Substitutions in an antibody Fv against a Sphingobacteriaceae pentapeptide repeat protein

An aspartate near the C-terminus marked the site on the target, a pentapeptide repeat-containing protein from Sphingobacteriaceae, possibly represented here by a single domain. Its negative charge sat between isoleucines, close to a short helix. All structures and effects on binding described here were predicted by computer, and none was measured in a laboratory.

Target: MFHTCELKEVDFEQCNLTQSIFDNCNLLNSKFFHSVLEKVDFRTAYNYSIDPDNNKLKKAKFSLIGLPGLLEKYNIDIS

Starting Fv: VH: QVQLVESGGGVAQPGRSLRLSCAASGFTFSYGATHWVRQAPGKGLEWVAGIRVRNGKKYYTDSVKGRFTISRDNSRSTLYLDINSLRAEDTAVYYCARLQLGPGGRLEALWGLGTLVTVSS VL: DIQVTQSPSSLSAFVGDRVTITCRASQGVLNLFNWYQQKPGRAPKLLISSANKRQRGVPSRFTASGSGTHFTLTISSLQPEDFATYYCQQFSFYTFGAFGGGTKVDIK

Predicted complex (target, then binder):
Amino acid sequence: MFHTCELKEVDFEQCNLTQSIFDNCNLLNSKFFHSVLEKVDFRTAYNYSIDPDNNKLKKAKFSLIGLPGLLEKYNIDIS
Amino acid sequence: QVQLVESGGGVAQPGRSLRLSCAASGFTFSYGATHWVRQAPGKGLEWVAGIRVRNGKKYYTDSVKGRFTISRDNSRSTLYLDINSLRAEDTAVYYCARLQLGPGGRLEALWGLGTLVTVSS
Amino acid sequence: DIQVTQSPSSLSAFVGDRVTITCRASQGVLNLFNWYQQKPGRAPKLLISSANKRQRGVPSRFTASGSGTHFTLTISSLQPEDFATYYCQQFSFYTFGAFGGGTKVDIK
């Protein structure tokens, strides 16, 4: 459980964060690699970039405006 | 603390060119998109161009395609707008702007103060 | 391309009046819709994001609603500092989208 944390440039490699909450957390330049993020709540977190292909995201929660944080690697157009 | 500062505006004759710059500080320039929005005197806001910082994908409103080029220099955290073949209708204040996700998962808007481009004979 | 129309283009009102500004999008845009206030010589200021989310420091007399294609901004009791031009914006994640034409709110 993280509340109003500055979690900049943190390496979350191979972490099990199941059901964690990143409440109002700044995740600028933090990396999630091969981590279990199942049921994690990112809805009030910001500045994250998370690769869905390299993390377990089953039932993780995101806001609509935060979804581009999952899409950076794909170079897709959203308009 | 995030700031956008525009420069490069001025008076130019029709058919000439100008380069506008937007310096960014306080945020990573490596993802998201940053934009140019213009406002002619007494008129509304018009989105002109945008660039995705990470992959360099560029977007333009139809009225400027072929004449304007947006670009960036990530090492200097600077966005450029090259305005070629200037026309009287390009007279406007040009703002650098961006929407980003901020505290509480809410949108924030960043706007510079604008730089004036005047095209006159 | 999504077109946004905003009405009225101008209005005159007394301090204390209730005013409503309307924007319509040419197709559904969910809640991807913002409202800005702009005073002369200044950059626009974001008032409301995501259709109804008031920004920090924005007085509670500013409210907004809508989804899909129809959006409104309401000022429940105009104050002297509220006389400005208001713009709505449909946005998308990597473009700035389209702005409404603006509504100038003047002192009567």

Numbering is sequential along each chain. Antibody residues are marked VH or VL, and unmarked residues belong to the target. Initially, VH Lys57 formed a salt bridge with Asp77, VH Tyr59 hydrogen bonded to it, and VH Arg52 bonded to the Ile76 backbone. CDR-H3 and CDR-L3 covered Tyr46, Ile65, Pro68 and Ile78. Each design was built from and compared with the reference, the best sequence up to that point.

Design 1, VL Phe93→Tyr/Tyr94→Asn, sent computed binding sharply down. In the reference, these CDR-L3 rings lay against Ile78, with VL Phe93 also reaching Ile65 and Pro68. The variant could not be placed reliably, perhaps because more polar side chains suited this hydrophobic patch poorly.

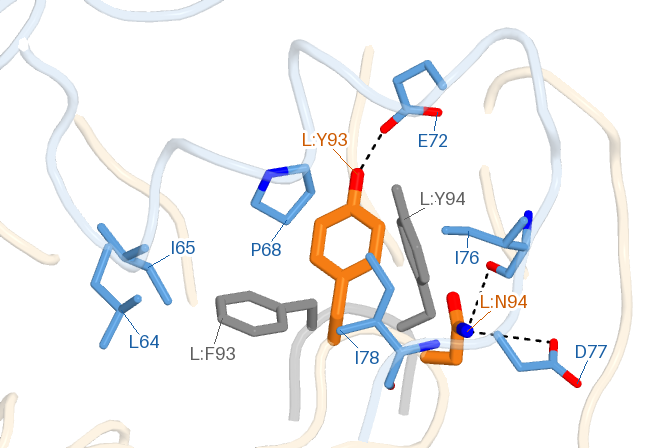
VL Phe93→Tyr/Tyr94→Asn near Ile65, Pro68 and Ile78, with old side chains gray, new ones orange and target residues blue. The close-ups each come from a single predicted structure, whose polar contacts are dashed; the discussion ignores those that don't recur across predictions.

With VH Gly32→Leu/Tyr59→Asp and VL Tyr94→Ser, design 2 went far down in computed binding. No dependable complex emerged. A carboxylate replacing the hydrogen bond partner of Asp77 could have repelled it, while serine offered Ile78 little surface and leucine added bulk near Glu72.

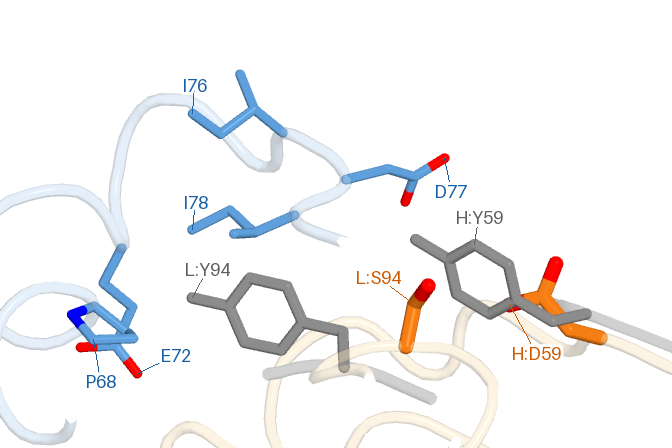
VL Tyr94→Ser and VH Tyr59→Asp beside Asp77 and Ile78.

Design 3 combined VH Tyr59→Leu with VL Ser50→Gln, and computed binding held about level. Leucine gave up the Asp77 contact, whereas glutamine, in CDR-L2, settled against Ile65. New hydrogen bonds, from VH Ser30 and VL Ser92 to the Tyr48 and Ile78 backbones respectively, may have offset the loss. The reference was unchanged.

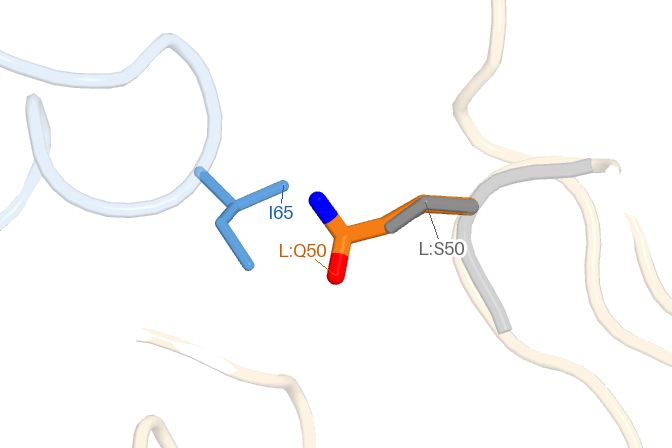
VL Ser50→Gln beside Ile65.

In design 4, VH Phe29→Tyr/Arg54→Asn/Gly104→His, computed binding went up. The CDR-H1 tyrosine reached Ser49, where phenylalanine had made no lasting contact. In CDR-H2, arginine had only grazed Glu72, but asparagine hydrogen bonded to its side chain and backbone and to Asn75, suggesting that a short amide fitted better than a long cation. The CDR-H3 histidine kept the backbone bond to Asn24 and added packing against it. Although VL Phe93 lost Ile78, this design became the reference.

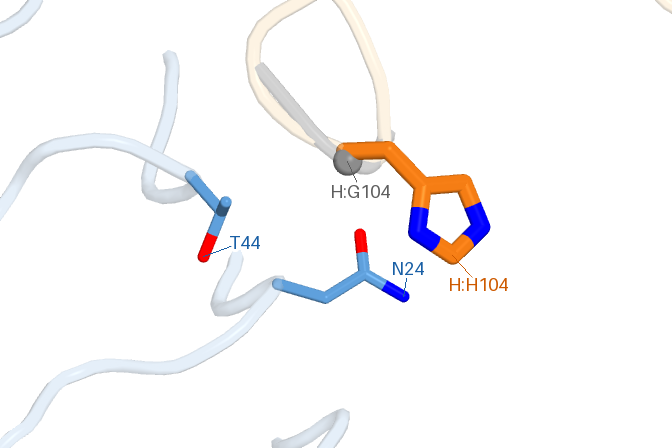
VH Gly104→His near Asn24 and Thr44.

VH Arg52→Ile/Leu107→Met, design 5, brought computed binding steeply down. The arginine had rested on Asn75, bonded to the Ile76 backbone and paired with Asp77, and isoleucine could supply neither the hydrogen bond nor the charge. VH Leu107 had only brushed Ile65. The new complex was too uncertain to interpret.

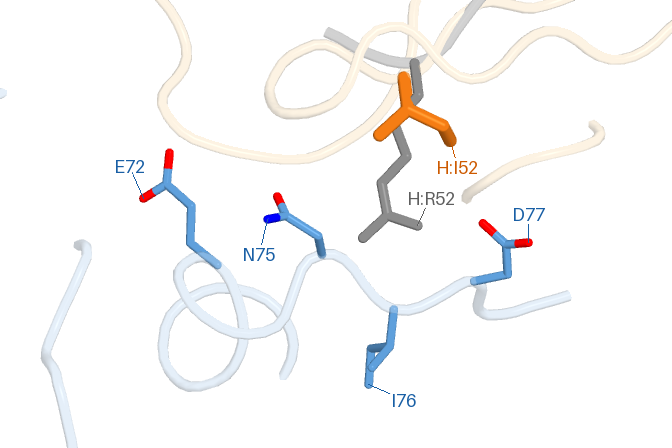
VH Arg52→Ile near Asn75, Ile76 and Asp77.

Design 6 carried VH Tyr31→Val and VL Arg54→Leu, and computed binding went up. Valine covered Pro68, Gly69 and Glu72 as tyrosine had, so a compact side chain apparently sufficed against the helix. VL position 54 had no stable target contact before or after, while VL Phe93 regained Ile78. Both substitutions entered the reference.

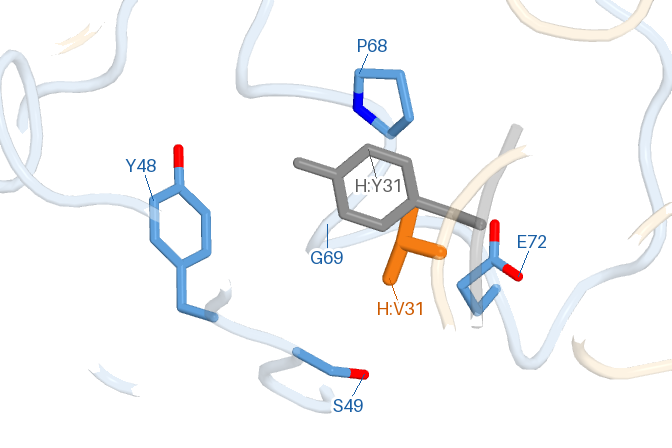
VH Tyr31→Val beside Pro68, Gly69 and Glu72.

For design 7, VH Tyr59→Arg and VL Ser92→Leu, computed binding went down heavily. The original residues had bonded to Asp77 and touched Ser79, respectively, and the variant yielded no trustworthy arrangement. Arginine might have crowded the cations already around Asp77, or leucine the target's C-terminus.

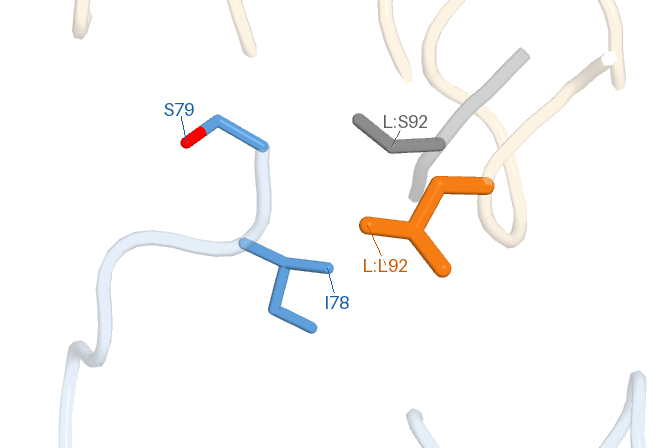
VL Ser92→Leu near Ile78 and Ser79.

VH Thr28→Leu/Val53→Asn moved computed binding up in design 8. Neither position engaged the target consistently in the reference or the variant, and VH Phe27 and VH Val31 lost contact with Leu28 and Gly69, respectively. The contacts therefore did not explain the gain. This design became the reference.

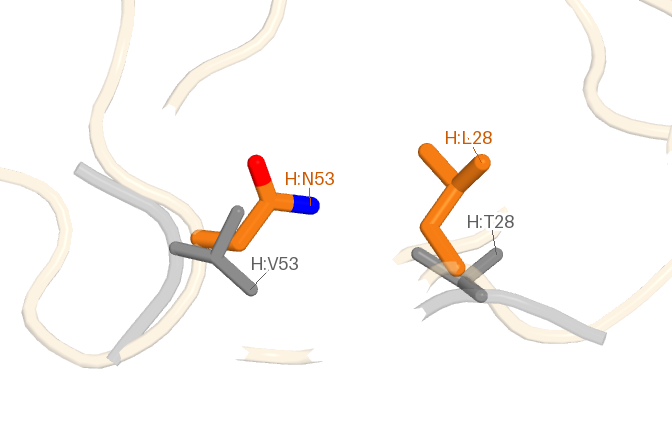
VH Thr28→Leu/Val53→Asn, with no target residue near enough to be drawn.

Design 9, VH Tyr29→Asn/Arg52→Leu, was far down in computed binding. The tyrosine had by now lain against Asn47 and Tyr48 and bonded to the Tyr48 backbone, whereas asparagine only bonded to Asn47. Leucine touched Asp77 without the salt bridge or the Ile76 bond, and VH Asn54 lost Glu72. Gains elsewhere, including a bond from VL Ser92 to the Ser79 backbone, evidently did not compensate.

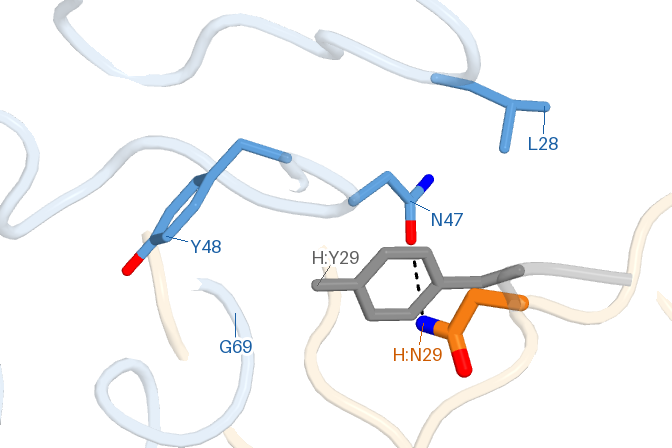
VH Tyr29→Asn near Asn47 and Tyr48.

When design 10 paired VH Tyr29→Asn with VH Asn54→Thr, computed binding went down. Asparagine left Asn47 and Tyr48 and merely skimmed Leu28. Threonine still hydrogen bonded to Glu72, though not to its backbone, and VL Tyr94 gained a bond to Glu72 as VH Ser30 lost one. The milder decline than in design 9 was consistent with retention of VH Arg52.

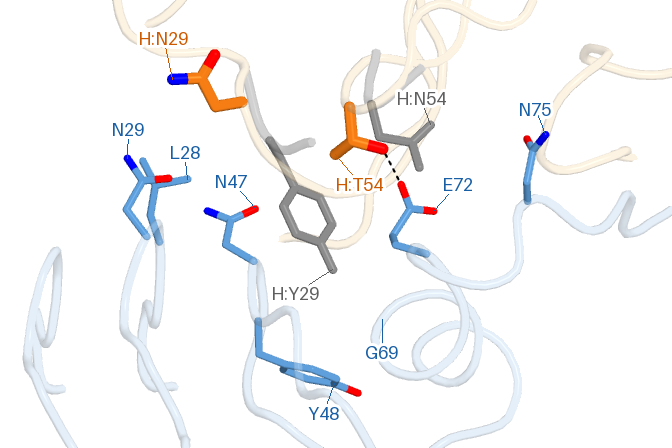
VH Tyr29→Asn/Asn54→Thr near Asn47, Tyr48 and Glu72.

Design 11 introduced VH Val31→Asn/Pro103→Tyr, and computed binding went down markedly. Valine had fitted against Pro68 and Glu72, and proline against Tyr46. The variant's position was unresolved, but an amide may have matched Pro68 poorly, and removing proline may have loosened CDR-H3.

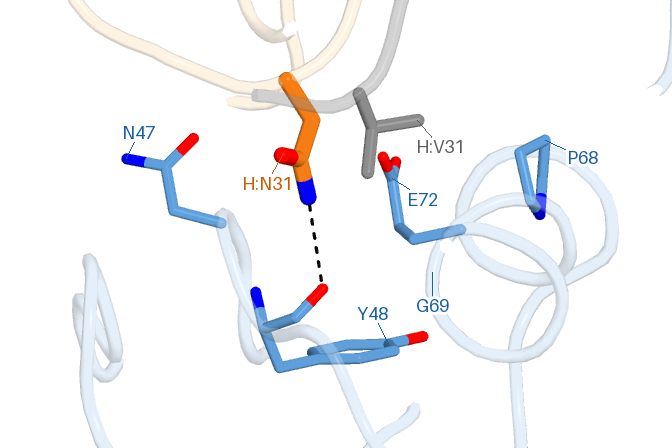
VH Val31→Asn beside Pro68 and Glu72.

VH Gly102→Ile with VL Tyr94→Trp, design 12, took computed binding a long way down. The glycine had sat just within reach of Tyr46, and the tyrosine against Asp77 and Ile78. Both replacements were larger, so crowding was plausible, although no reliable complex was available to show it.

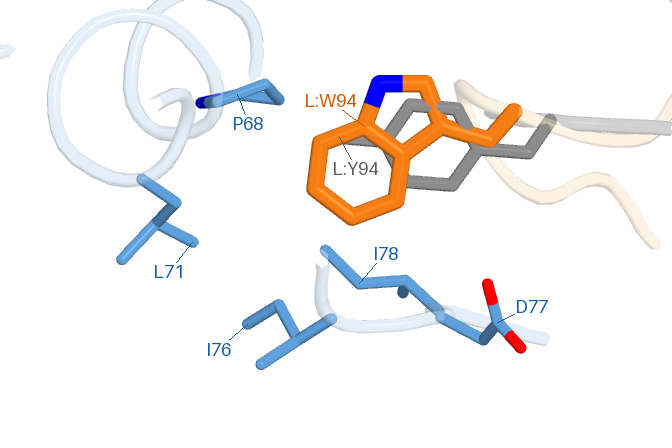
VL Tyr94→Trp near Asp77 and Ile78.

In design 13, VH Ser30→Lys/Gly102→Phe, computed binding went sharply down. Serine had hydrogen bonded to Glu72, and the complementary charge of lysine did not secure a credible binding mode. Together with design 12, this suggested that VH position 102 needed the small size or backbone freedom of glycine.

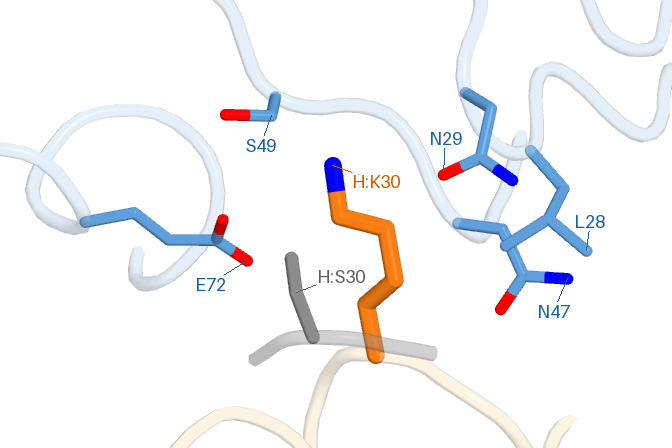
VH Ser30→Lys near Asn47, Ser49 and Glu72.

VH Val31→Leu/Pro103→Gln drove computed binding far down in design 14. Leucine kept Glu72 but lost Pro68, while glutamine still lay on Tyr46. VH Tyr29 lost its packing on Tyr48, and VH Ser30 and VH Asn54 lost their bonds to Glu72. New contacts, including VL Leu30 with Leu64, suggested a shifted fit. Size alone seemed an unlikely cause, since tyrosine had earlier fitted at VH position 31.

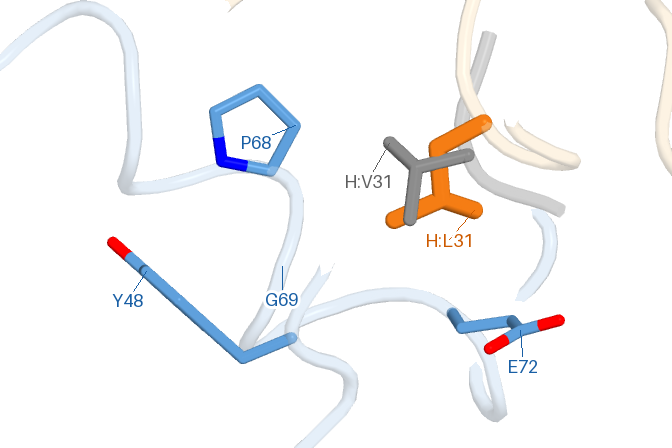
VH Val31→Leu beside Pro68 and Glu72.

Design 15 contained VH Tyr29→Gly/Ser30→Gly and VL Tyr94→Phe, and computed binding went steeply down. The glycines gave up the contacts with Asn47 and Tyr48 and the bond to Glu72, and VH Leu101 also lost Tyr48. Phenylalanine preserved the packing on Asp77 and Ile78, pointing to CDR-H1 as the likelier cause.

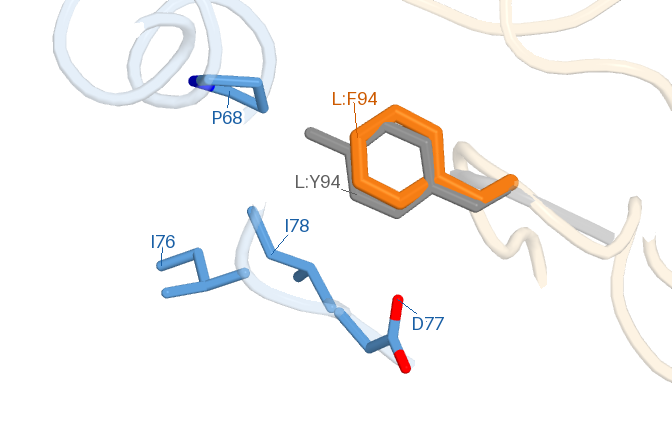
VL Tyr94→Phe beside Asp77 and Ile78.

After VL Ser92→Asp/Tyr94→Val in design 16, computed binding was down by a wide margin. Serine had lightly touched Ile78 and Ser79, so aspartate may have brought negative charge too near Asp77 and the chain's end. Valine also removed the ring covering Asp77 and Ile78. The Fv found no convincing placement.

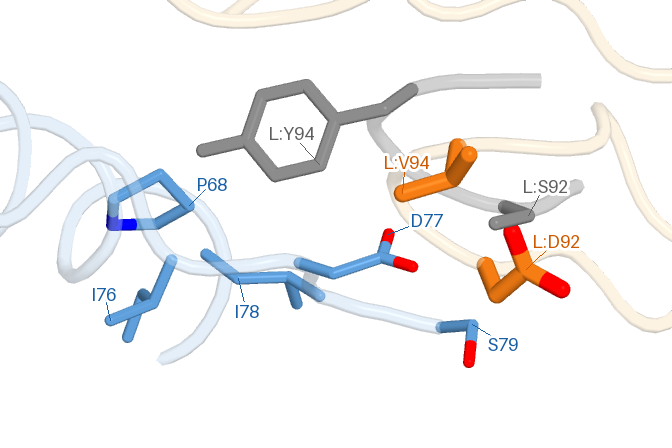
VL Tyr94→Val/Ser92→Asp near Asp77, Ile78 and Ser79.

Design 17, VH Leu101→Tyr/Pro103→Val/Arg106→Leu, pushed computed binding far down. VH Leu101 had nestled among Tyr46, Tyr48 and Ile65, with the proline on Tyr46 and the arginine at the edge of Ile65. The variant's contacts could not be assigned, but a larger ring and the loss of proline may have disturbed this fit.

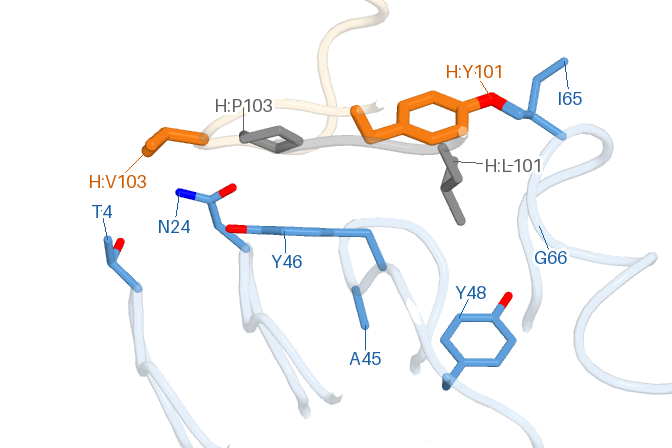
VH Leu101→Tyr/Pro103→Val near Tyr46, Tyr48 and Ile65.

Design 8 was the best overall, with computed binding far above the start and a moderately confident interface. It carried VH Thr28→Leu/Phe29→Tyr/Tyr31→Val/Val53→Asn/Arg54→Asn/Gly104→His and VL Arg54→Leu.

Final Fv: VH: QVQLVESGGGVAQPGRSLRLSCAASGFLYSVGATHWVRQAPGKGLEWVAGIRNNNGKKYYTDSVKGRFTISRDNSRSTLYLDINSLRAEDTAVYYCARLQLGPHGRLEALWGLGTLVTVSS VL: DIQVTQSPSSLSAFVGDRVTITCRASQGVLNLFNWYQQKPGRAPKLLISSANKLQRGVPSRFTASGSGTHFTLTISSLQPEDFATYYCQQFSFYTFGAFGGGTKVDIK

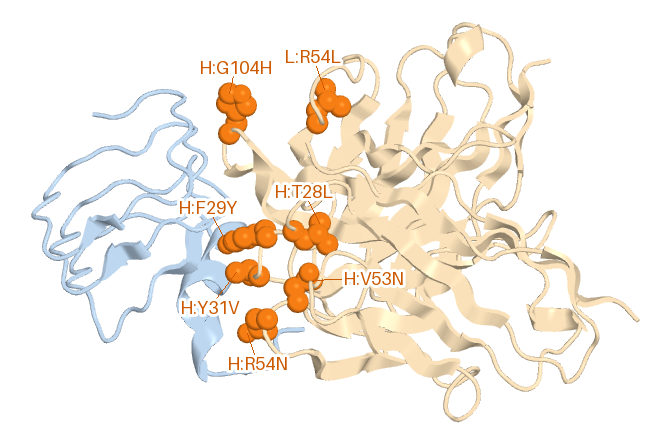
The final complex, with the target pale blue, the Fv pale orange and side chains that differ from the start as orange spheres.

Because substitutions were always combined, individual preferences remained inferences. Around Asn75, Ile76 and Asp77, the predictions favored cations and hydrogen bond donors: VH Arg52, Asn55 and Lys57. VH Tyr59 appeared replaceable by leucine, at least alongside VL Gln50. Glu72 was served by short polar side chains, VH Ser30 and Asn54, with VH Val31 against Pro68 and VH Tyr29 spanning Asn47 and Tyr48. The hydrophobic surface of Tyr46, Ile65, Pro68 and Ile78 suited VH Leu101, Pro103 and Leu107 and the rings of VL Phe93 and Tyr94, while VH His104 and Gly105 made backbone bonds to Asn24 and Thr44.

The predictions disfavored designs with aliphatic residues at VH 52, small residues at VH 29, charge at VH 59, bulk at VH 102 or larger side chains at VL 92, as well as every design that replaced VH Pro103 or VL Tyr94.